The starting design is a 91-residue minibinder set against a bacterial DUF1653 domain-containing protein.

Target sequence: MREVKPNTTWRHFKGATAHVITVAKHSETGEELVIYECTNSENTNHKNGIYARPLDMFLSEVDHDKYPDVKQKYRFELQEIKSVVKK

Starting binder sequence: MNYNALRVSSGDRSVEVRLGRSAAIPARSPESGEELTFYVRLDANETLVFIVDDDGQQVEISEVREDGDRVRVLAETADGTYEVDLEPVSQ

The two are predicted to dock like this:
Amino acid sequence: MREVKPNTTWRHFKGATAHVITVAKHSETGEELVIYECTNSENTNHKNGIYARPLDMFLSEVDHDKYPDVKQKYRFELQEIKSVVKK
Amino acid sequence: MNYNALRVSSGDRSVEVRLGRSAAIPARSPESGEELTFYVRLDANETLVFIVDDDGQQVEISEVREDGDRVRVLAETADGTYEVDLEPVSQ
């Protein structure tokens, strides 16, 4: 099972980026929620902002019957992002 | 150099990335005619990049060239060269 760590960058298969802030627990149900920020709304129809998504939904696979041309296995994939300018 | 935005360009395409934001731009190889998508994030202390192909698979950065405040990021693959230019937006 993939871990979702704070301060990581994930790509949604439709091109949105998710910058994970933390994984929180729903105080009433105990359900784990990935708290992430989307910052690239100009490239997608997904508005910038902070979102909560159930952990199992965040880690779920793409429905390839619905999206047969998508090669990405998981709805969100962790990206190894590289610093190209550092101060 | 203190700047709040970068201009990211490849060929005739460009996008502005503001501080705390990210954007994606397709870069086309003149050799193959194929595209890779460069994702660029501008943070206070660094500029961060990752690259994916049209299958969503990550492609490794081959080279980063710096010329003053301008930066070129390259991916060199078996089928060609892909690149974007990063340029500070003047205040």
């Amino acid at each position: 099972m993939r871990e979702v760590k704070p301060n990581t960058t994930w790509r949604h298969f439709k091109g949105a980026t998710a910058h994970v802030i933390t994984v929180a627990k729903h105080s009433e149900t105990g359900e784990e929620l990935v708290i992430y920020e989307c910052t690239n709304s100009e490239n997608t129809n997904h508005k910038n902002g902070i979102y909560a998504r159930p952990l199992d939904m965040f880690l779920s696979e793409v429905d390839h019957d619905k999206y047969p041309d998508v090669k990405q296995k998981y709805r969100f994939e962790l990206q190894e992002i590289k610093s190209v300018v550092k101060k | 150099m203190n700047y709040n935005a970068l201009r990211v360009s490849s060929g005739d395409r460009s996008v502005e990335v503001r501080l705390g934001r990210s954007a994606a731009i397709p870069a086309r190889s003149p050799e193959s005619g194929e595209e890779l998508t460069f994702y660029v994030r501008l943070d206070a202390n660094e500029t961060l990049v990752f690259i994916v192909d049209d299958d969503g698979q990550q492609v490794e950065i081959s080279e980063v060239r710096e010329d003053g405040d301008r930066v070129r990021v390259l991916a060199e693959t078996a089928d060609g060269t892909y690149e974007v230019d990063l340029e500070p937006v003047s205040q």

The binder lays its fifth strand alongside the target's C-terminal strand, with backbone hydrogen bonds from binder N45, T47 and V49 to the target stretch between K82 and K87. Binder V64, V71 and V73 gather around target V84 and V85, while binder Y39 and F50 rest on the target's sheet near R11 and T17. All structures and binding effects here come from prediction, so treat them as presumably reasonable guesses rather than measurements.

## Step 1: F50M

The predicted binding call for F50M is a large gain over the starting design. On the binder's fifth strand, F50 lies against target T9, R11, T17, Q79 and I81; methionine keeps Q79 and I81. The binder shifts, so that its Y39 leaves target R11 and meets T39, its R21 reaches target E37, and its S22 loses a backbone hydrogen bond to target T39. A flexible side chain may allow a fit that the rigid ring prevents. F50M is carried forward.

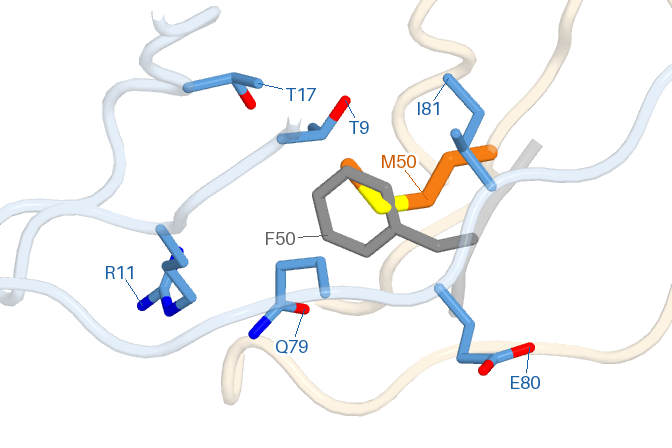
F50M beside target T9, R11, T17, Q79, E80 and I81, with the old side chain gray, the new one orange and target residues blue. Each close-up shows one of several predicted models, with close polar atoms joined by dashes; the discussion ignores those that don't recur across predictions.

## Step 2: M1W

M1W makes the binder bind about as well as the best design so far, according to the model. The N-terminal methionine has no settled contact with the target, whereas tryptophan lies against target V85 and K87. Contacts made by a chain end may be too mobile to add much, and the mutation is not kept.

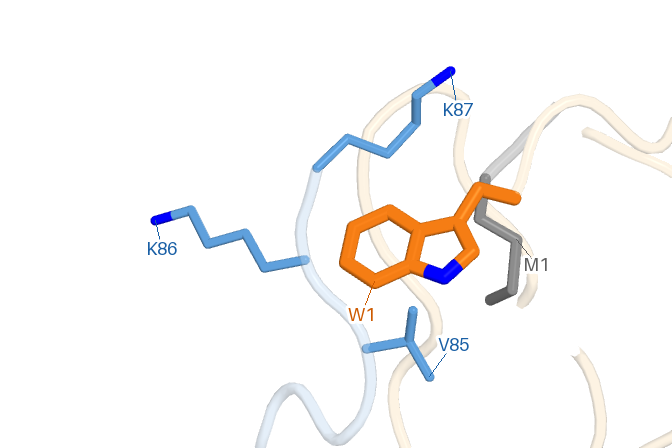
M1W with target V85, K86 and K87.

## Step 3: G56V

Introduce G56V and you get a steep decline in predicted binding. This loop glycine only grazes target R11 and Q79, and valine finds no lasting partner. Elsewhere, binder D54 gains contact with target R11, but binder R21 loses its packing against target E37 and binder Q58 its hydrogen bond to target E80. Glycine perhaps permits a loop shape that branched valine resists, so it stays.

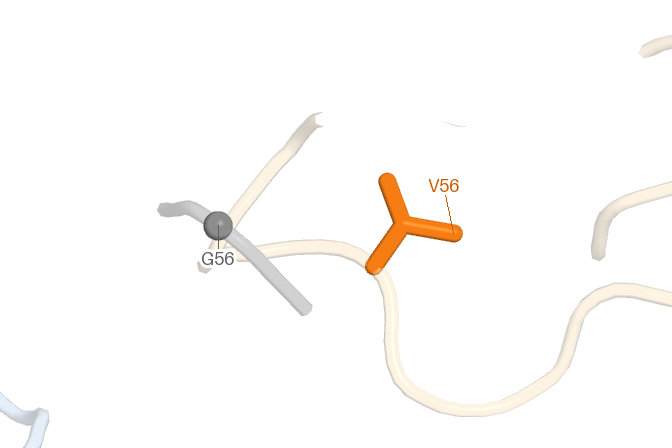
G56V, with the old binder laid onto the new pose and no target residue near enough to draw.

## Step 4: T47N

The binder carrying T47N falls far short of the best design so far in predicted binding. T47 pairs its backbone with target V84 and V85 and also nestles against them. With asparagine, the model cannot place the binder reliably, leaving no new contacts to interpret. Asparagine is more polar and less suited to strands, which plausibly makes it a poor neighbour for these valines. The mutation is dropped.

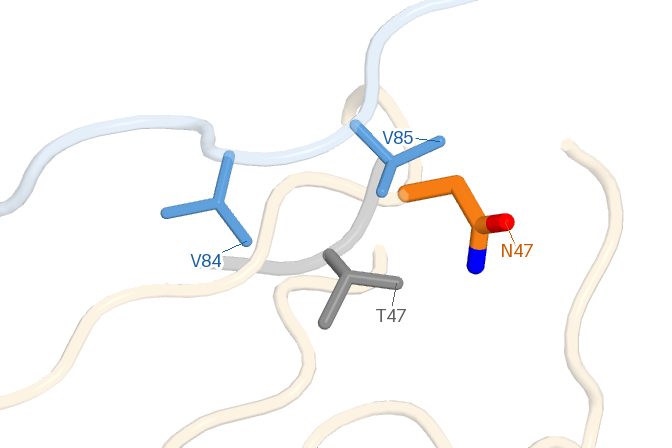
T47N laid onto the earlier design's pose, with target V84 and V85.

## Step 5: V49P

Modelling suggests that, with V49P, the binder loses much of its affinity. V49 makes a backbone hydrogen bond with target K82 and touches target V84; the variant has no trustworthy pose. Proline lacks a backbone NH and distorts strands, so it probably disrupts the pairing. V49 stays.

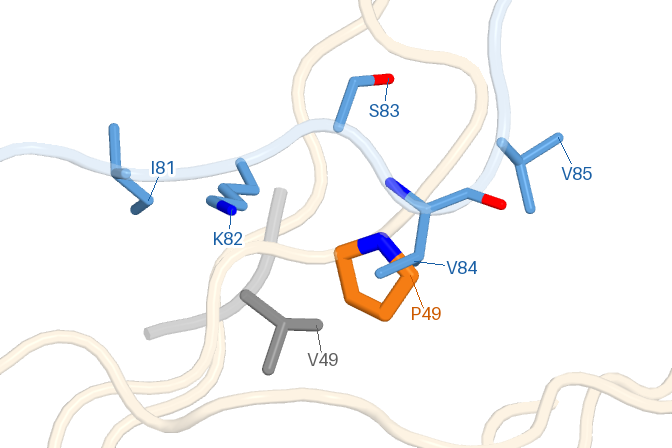
V49P laid onto the earlier design's pose, with target I81 through V85.

## Step 6: I61D

With I61D in place, the binder is expected to bind much as before. The loop isoleucine only brushes target K82 and V84, and aspartate makes no stable contact. Binder S62 gains hydrogen bonding to target K82 while binder E46 loses packing against target S83, changes that may offset each other. I61 is retained.

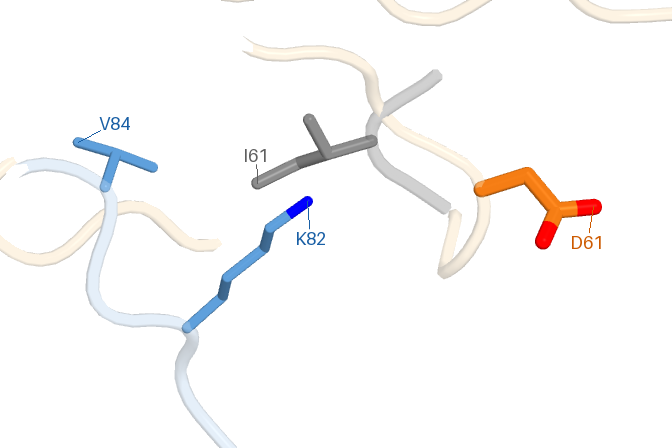
I61D with target K82 and V84.

## Step 7: N45L

The computed binding call for N45L is essentially no change. At this loop position just before the fifth strand, both residues make the same backbone hydrogen bond with target K87, which suggests that the side chain matters little. N45 stays.

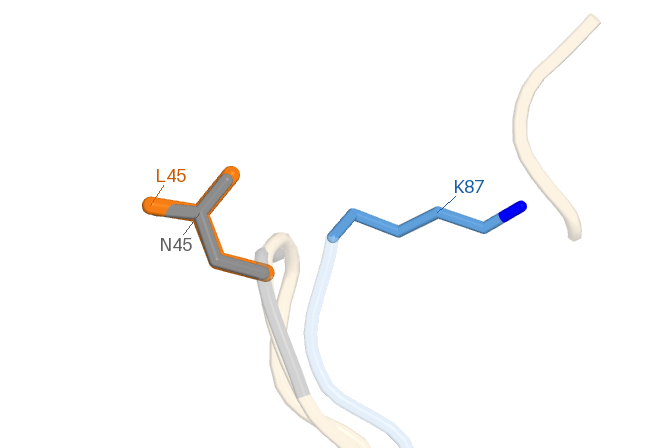
N45L with target K87.

## Step 8: R41E

R41E makes the binder bind far worse in the prediction. In the best design so far, R41 on the fourth strand leans on target H19, hydrogen-bonds to it and forms a salt bridge with target E37. The variant's placement is uncertain, but glutamate would plausibly turn that attraction into repulsion between like charges. The mutation is discarded.

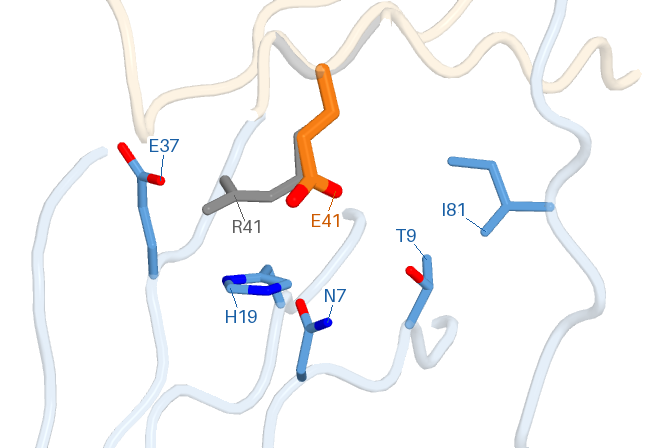
R41E laid onto the earlier design's pose, with target N7, T9, H19, E37 and I81.

## Step 9: E46K

Introduce E46K and predicted binding drops sharply. E46, at the start of the fifth strand, hydrogen-bonds to target S83 and lies against S83 and K86. Lysine yields no dependable pose. A positive charge beside target K86, in a lysine-rich tail, is a possible cause. E46 stays.

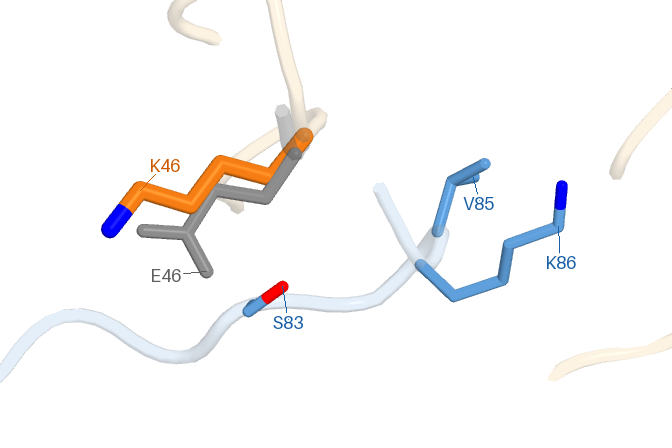
E46K with target S83, V85 and K86.

## Step 10: Q58S

The binder carrying Q58S underperforms the best design so far in modelled binding. From its loop, Q58 reaches the backbone of target E80 with a hydrogen bond, whereas serine merely skims target Q79. Serine is also polar but seems too short to span the gap, and it is not kept.

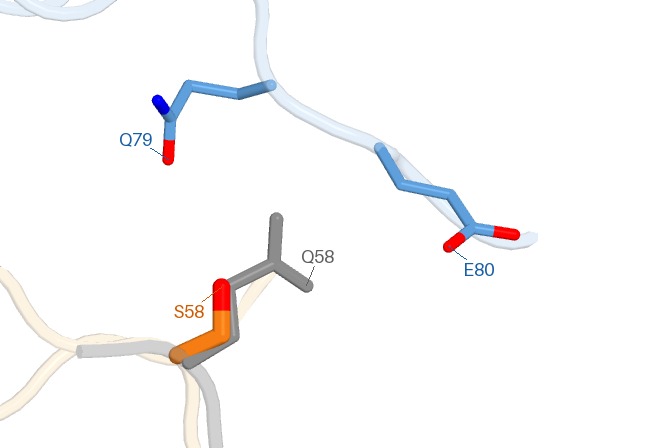
Q58S with target Q79 and E80.

## Step 11: E46Y

Modelling suggests that E46Y costs the binder a great deal of affinity. Where glutamate engages target S83 and K86, tyrosine leaves the complex without a reliable arrangement. Tyrosine is uncharged, so repulsion cannot explain both losses at this position; the side chain's size and fit against S83 may matter too. The mutation is dropped.

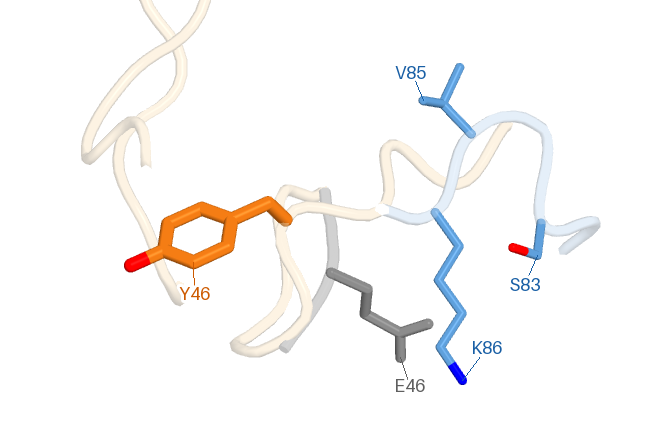
E46Y with target S83, V85 and K86.

## Step 12: T37M

With T37M in place, the binder is predicted to hold the target about as before. On the fourth strand, T37 just reaches target S41, while methionine settles against target N40. Binder A24 likewise moves from S41 to N40. This looks like an even trade along a target loop, and T37 stays.

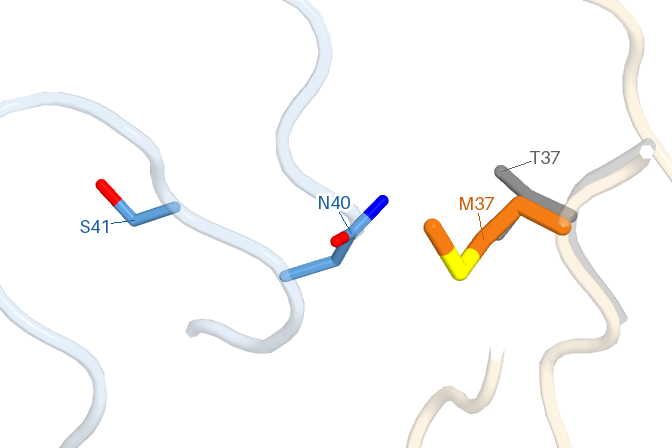
T37M with target N40 and S41.

## Step 13: L48G

The predicted binding call for L48G is a large loss. Leucine, in the middle of the fifth strand, covers target I81, K82 and S83, which glycine hardly reaches. Contacts also change farther away, with binder R41 losing its hydrogen bond to target H19. Glycine likely both leaves a gap in the hydrophobic packing and loosens the strand. L48 is retained.

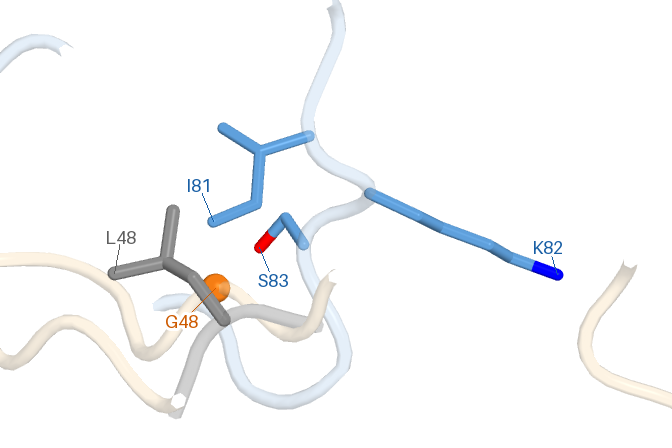
L48G with target I81, K82 and S83.

## Step 14: S22H

S22H makes the binder's computed binding far worse. Serine on the third strand sits lightly by target E37 and T39. Histidine presses against target T17, H19, E37 and T39, hydrogen-bonding to T39 and the E37 backbone. Meanwhile, binder R41 loses its hydrogen bond to target H19 and picks up T9 and I81. The larger ring may gain its contacts by crowding out a better arrangement. S22 stays.

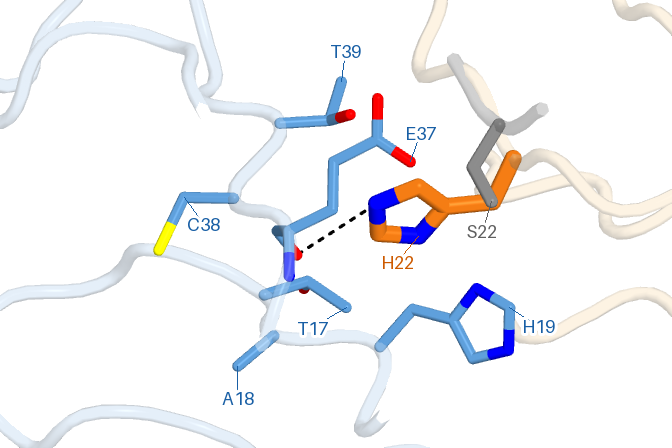
S22H with target T17, A18, H19, E37, C38 and T39.

## Step 15: E46Q

Introduce E46Q and you get no real shift in predicted binding. Glutamine preserves the hydrogen bond and packing with target S83, though not the contact with K86. The negative charge therefore appears dispensable, and the lysine and tyrosine results point instead to a need for a polar side chain shaped like glutamate. The best design so far keeps E46.

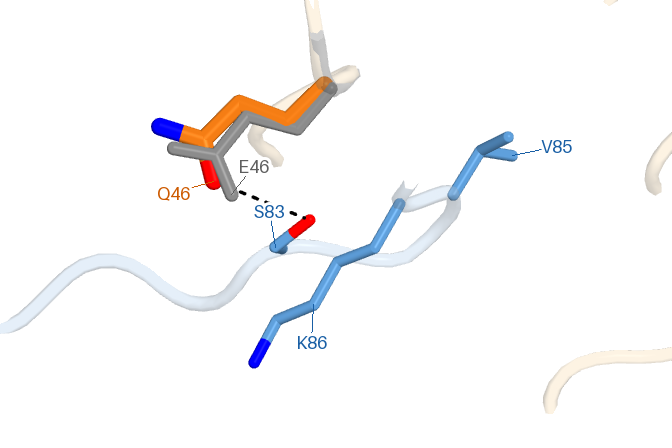
E46Q with target S83, V85 and K86.

## Step 16: T47I

The binder carrying T47I outperforms the best design so far in predicted binding. Isoleucine has the same backbone bonds and packing partners as threonine, target V84 and V85, so the contacts alone do not explain the gain. It retains threonine's strand-favoring beta branch while being more hydrophobic, which probably suits the valines and also fits the loss with asparagine. T47I is carried forward alongside F50M.

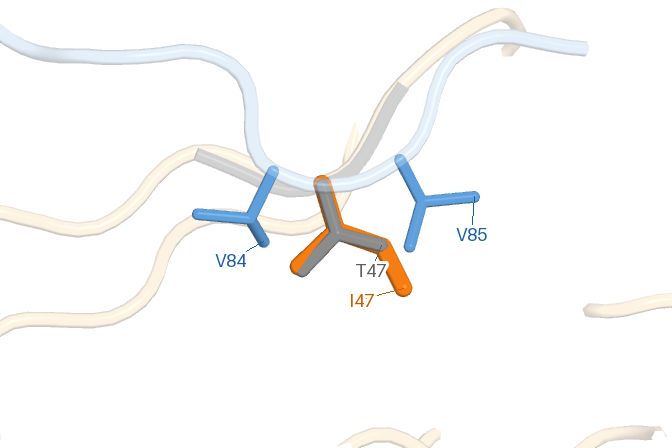
T47I with target V84 and V85.

## Step 17: N45Q

Modelling suggests that, with N45Q, the binder roughly retains its affinity. The backbone hydrogen bond with target K87 persists with the longer amide, and binder I61 loses contact with target K82 at no apparent cost. The mutation is not kept.

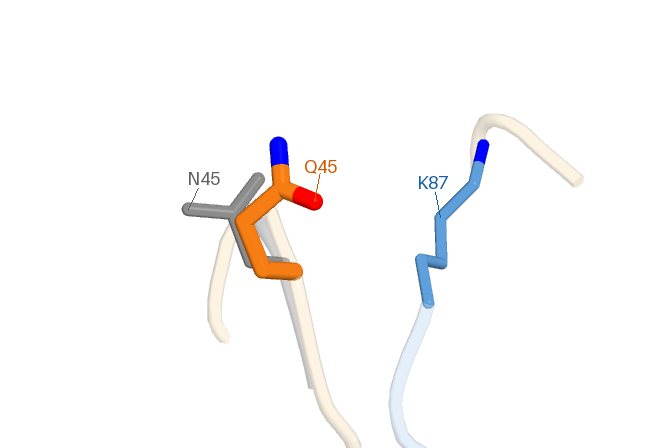
N45Q with target K87.

## Step 18: N45H

With N45H in place, the binder is expected to bind about as before. Again the backbone bond to target K87 remains, and binder I61 comes away from target K82. Leucine, glutamine and histidine all behave like asparagine, as you would expect of a position that works through its backbone. N45 stays.

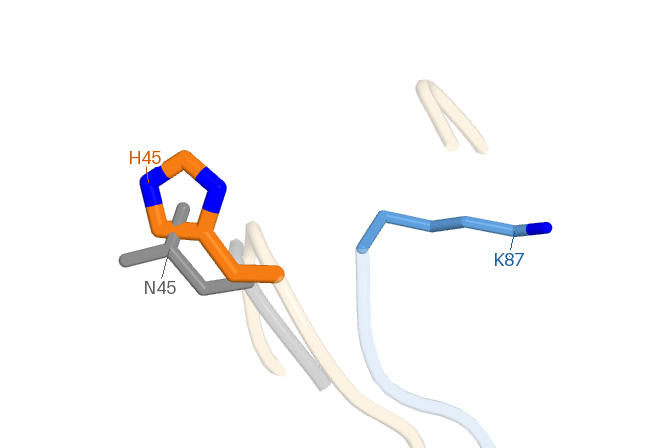
N45H with target K87.

## Step 19: Q58Y

The modelled binding call for Q58Y is a large loss. In the best design so far, Q58 hydrogen-bonds to target Q79 and the E80 backbone, while tyrosine makes only glancing contact with target E80 and K82. Since both a small hydroxyl side chain and a large one do worse, glutamine's reach and amide group appear to matter. Q58 is retained.

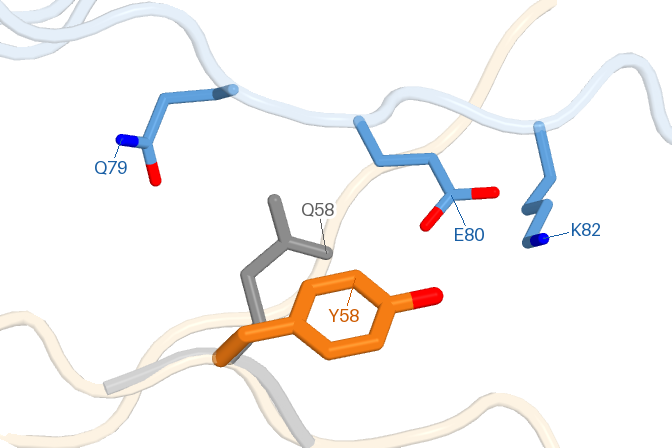
Q58Y with target Q79, E80 and K82.

## What this target wants from a binder

The best design overall is F50M+T47I, which has a confidently modelled interface and is predicted to bind far better than the start.

Final binder sequence: MNYNALRVSSGDRSVEVRLGRSAAIPARSPESGEELTFYVRLDANEILVMIVDDDGQQVEISEVREDGDRVRVLAETADGTYEVDLEPVSQ

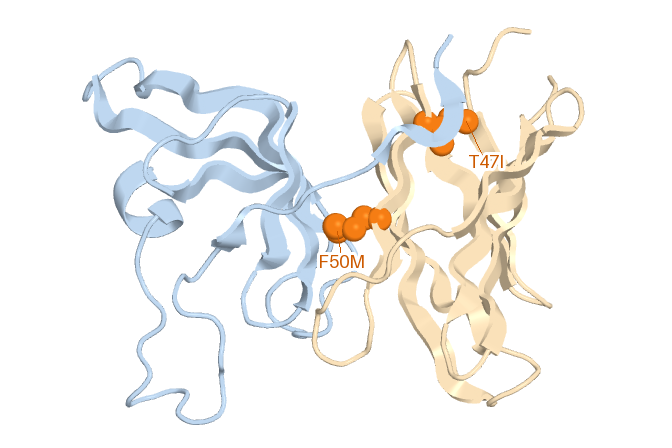
The whole final complex, with the target pale blue, the binder pale orange and the F50M+T47I side chains as orange spheres.

The predictions favor an intact binder strand paired with the target's C-terminal strand and lined with hydrophobic side chains. Binder I47 meets target V84 and V85, L48 covers I81 through S83, and V49 pairs with K82. At position 50, flexible methionine is preferred to phenylalanine and ends up against target T9, Q79 and I81. Binder Y39, V64, V71 and V73 add packing, although no mutation tests them.

Around that core, the predictions favor well-fitted polar groups on the binder: arginine at 41 for target H19 and E37, glutamate or glutamine at 46 for target S83, and glutamine at 58 for target Q79 and E80. Binder R21, also untested, forms a further salt bridge with target E37. Binder positions 1, 37, 45 and 61 tolerate the substitutions tried but gain nothing from them.

The predictions argue against asparagine at 47, glycine at 48 or proline at 49 in the pairing strand, and against charge reversal at 41 or 46. They also disfavor tyrosine at 46 or 58, shortening Q58 to serine, and adding bulk at S22 or G56, even when the bulk creates new contacts.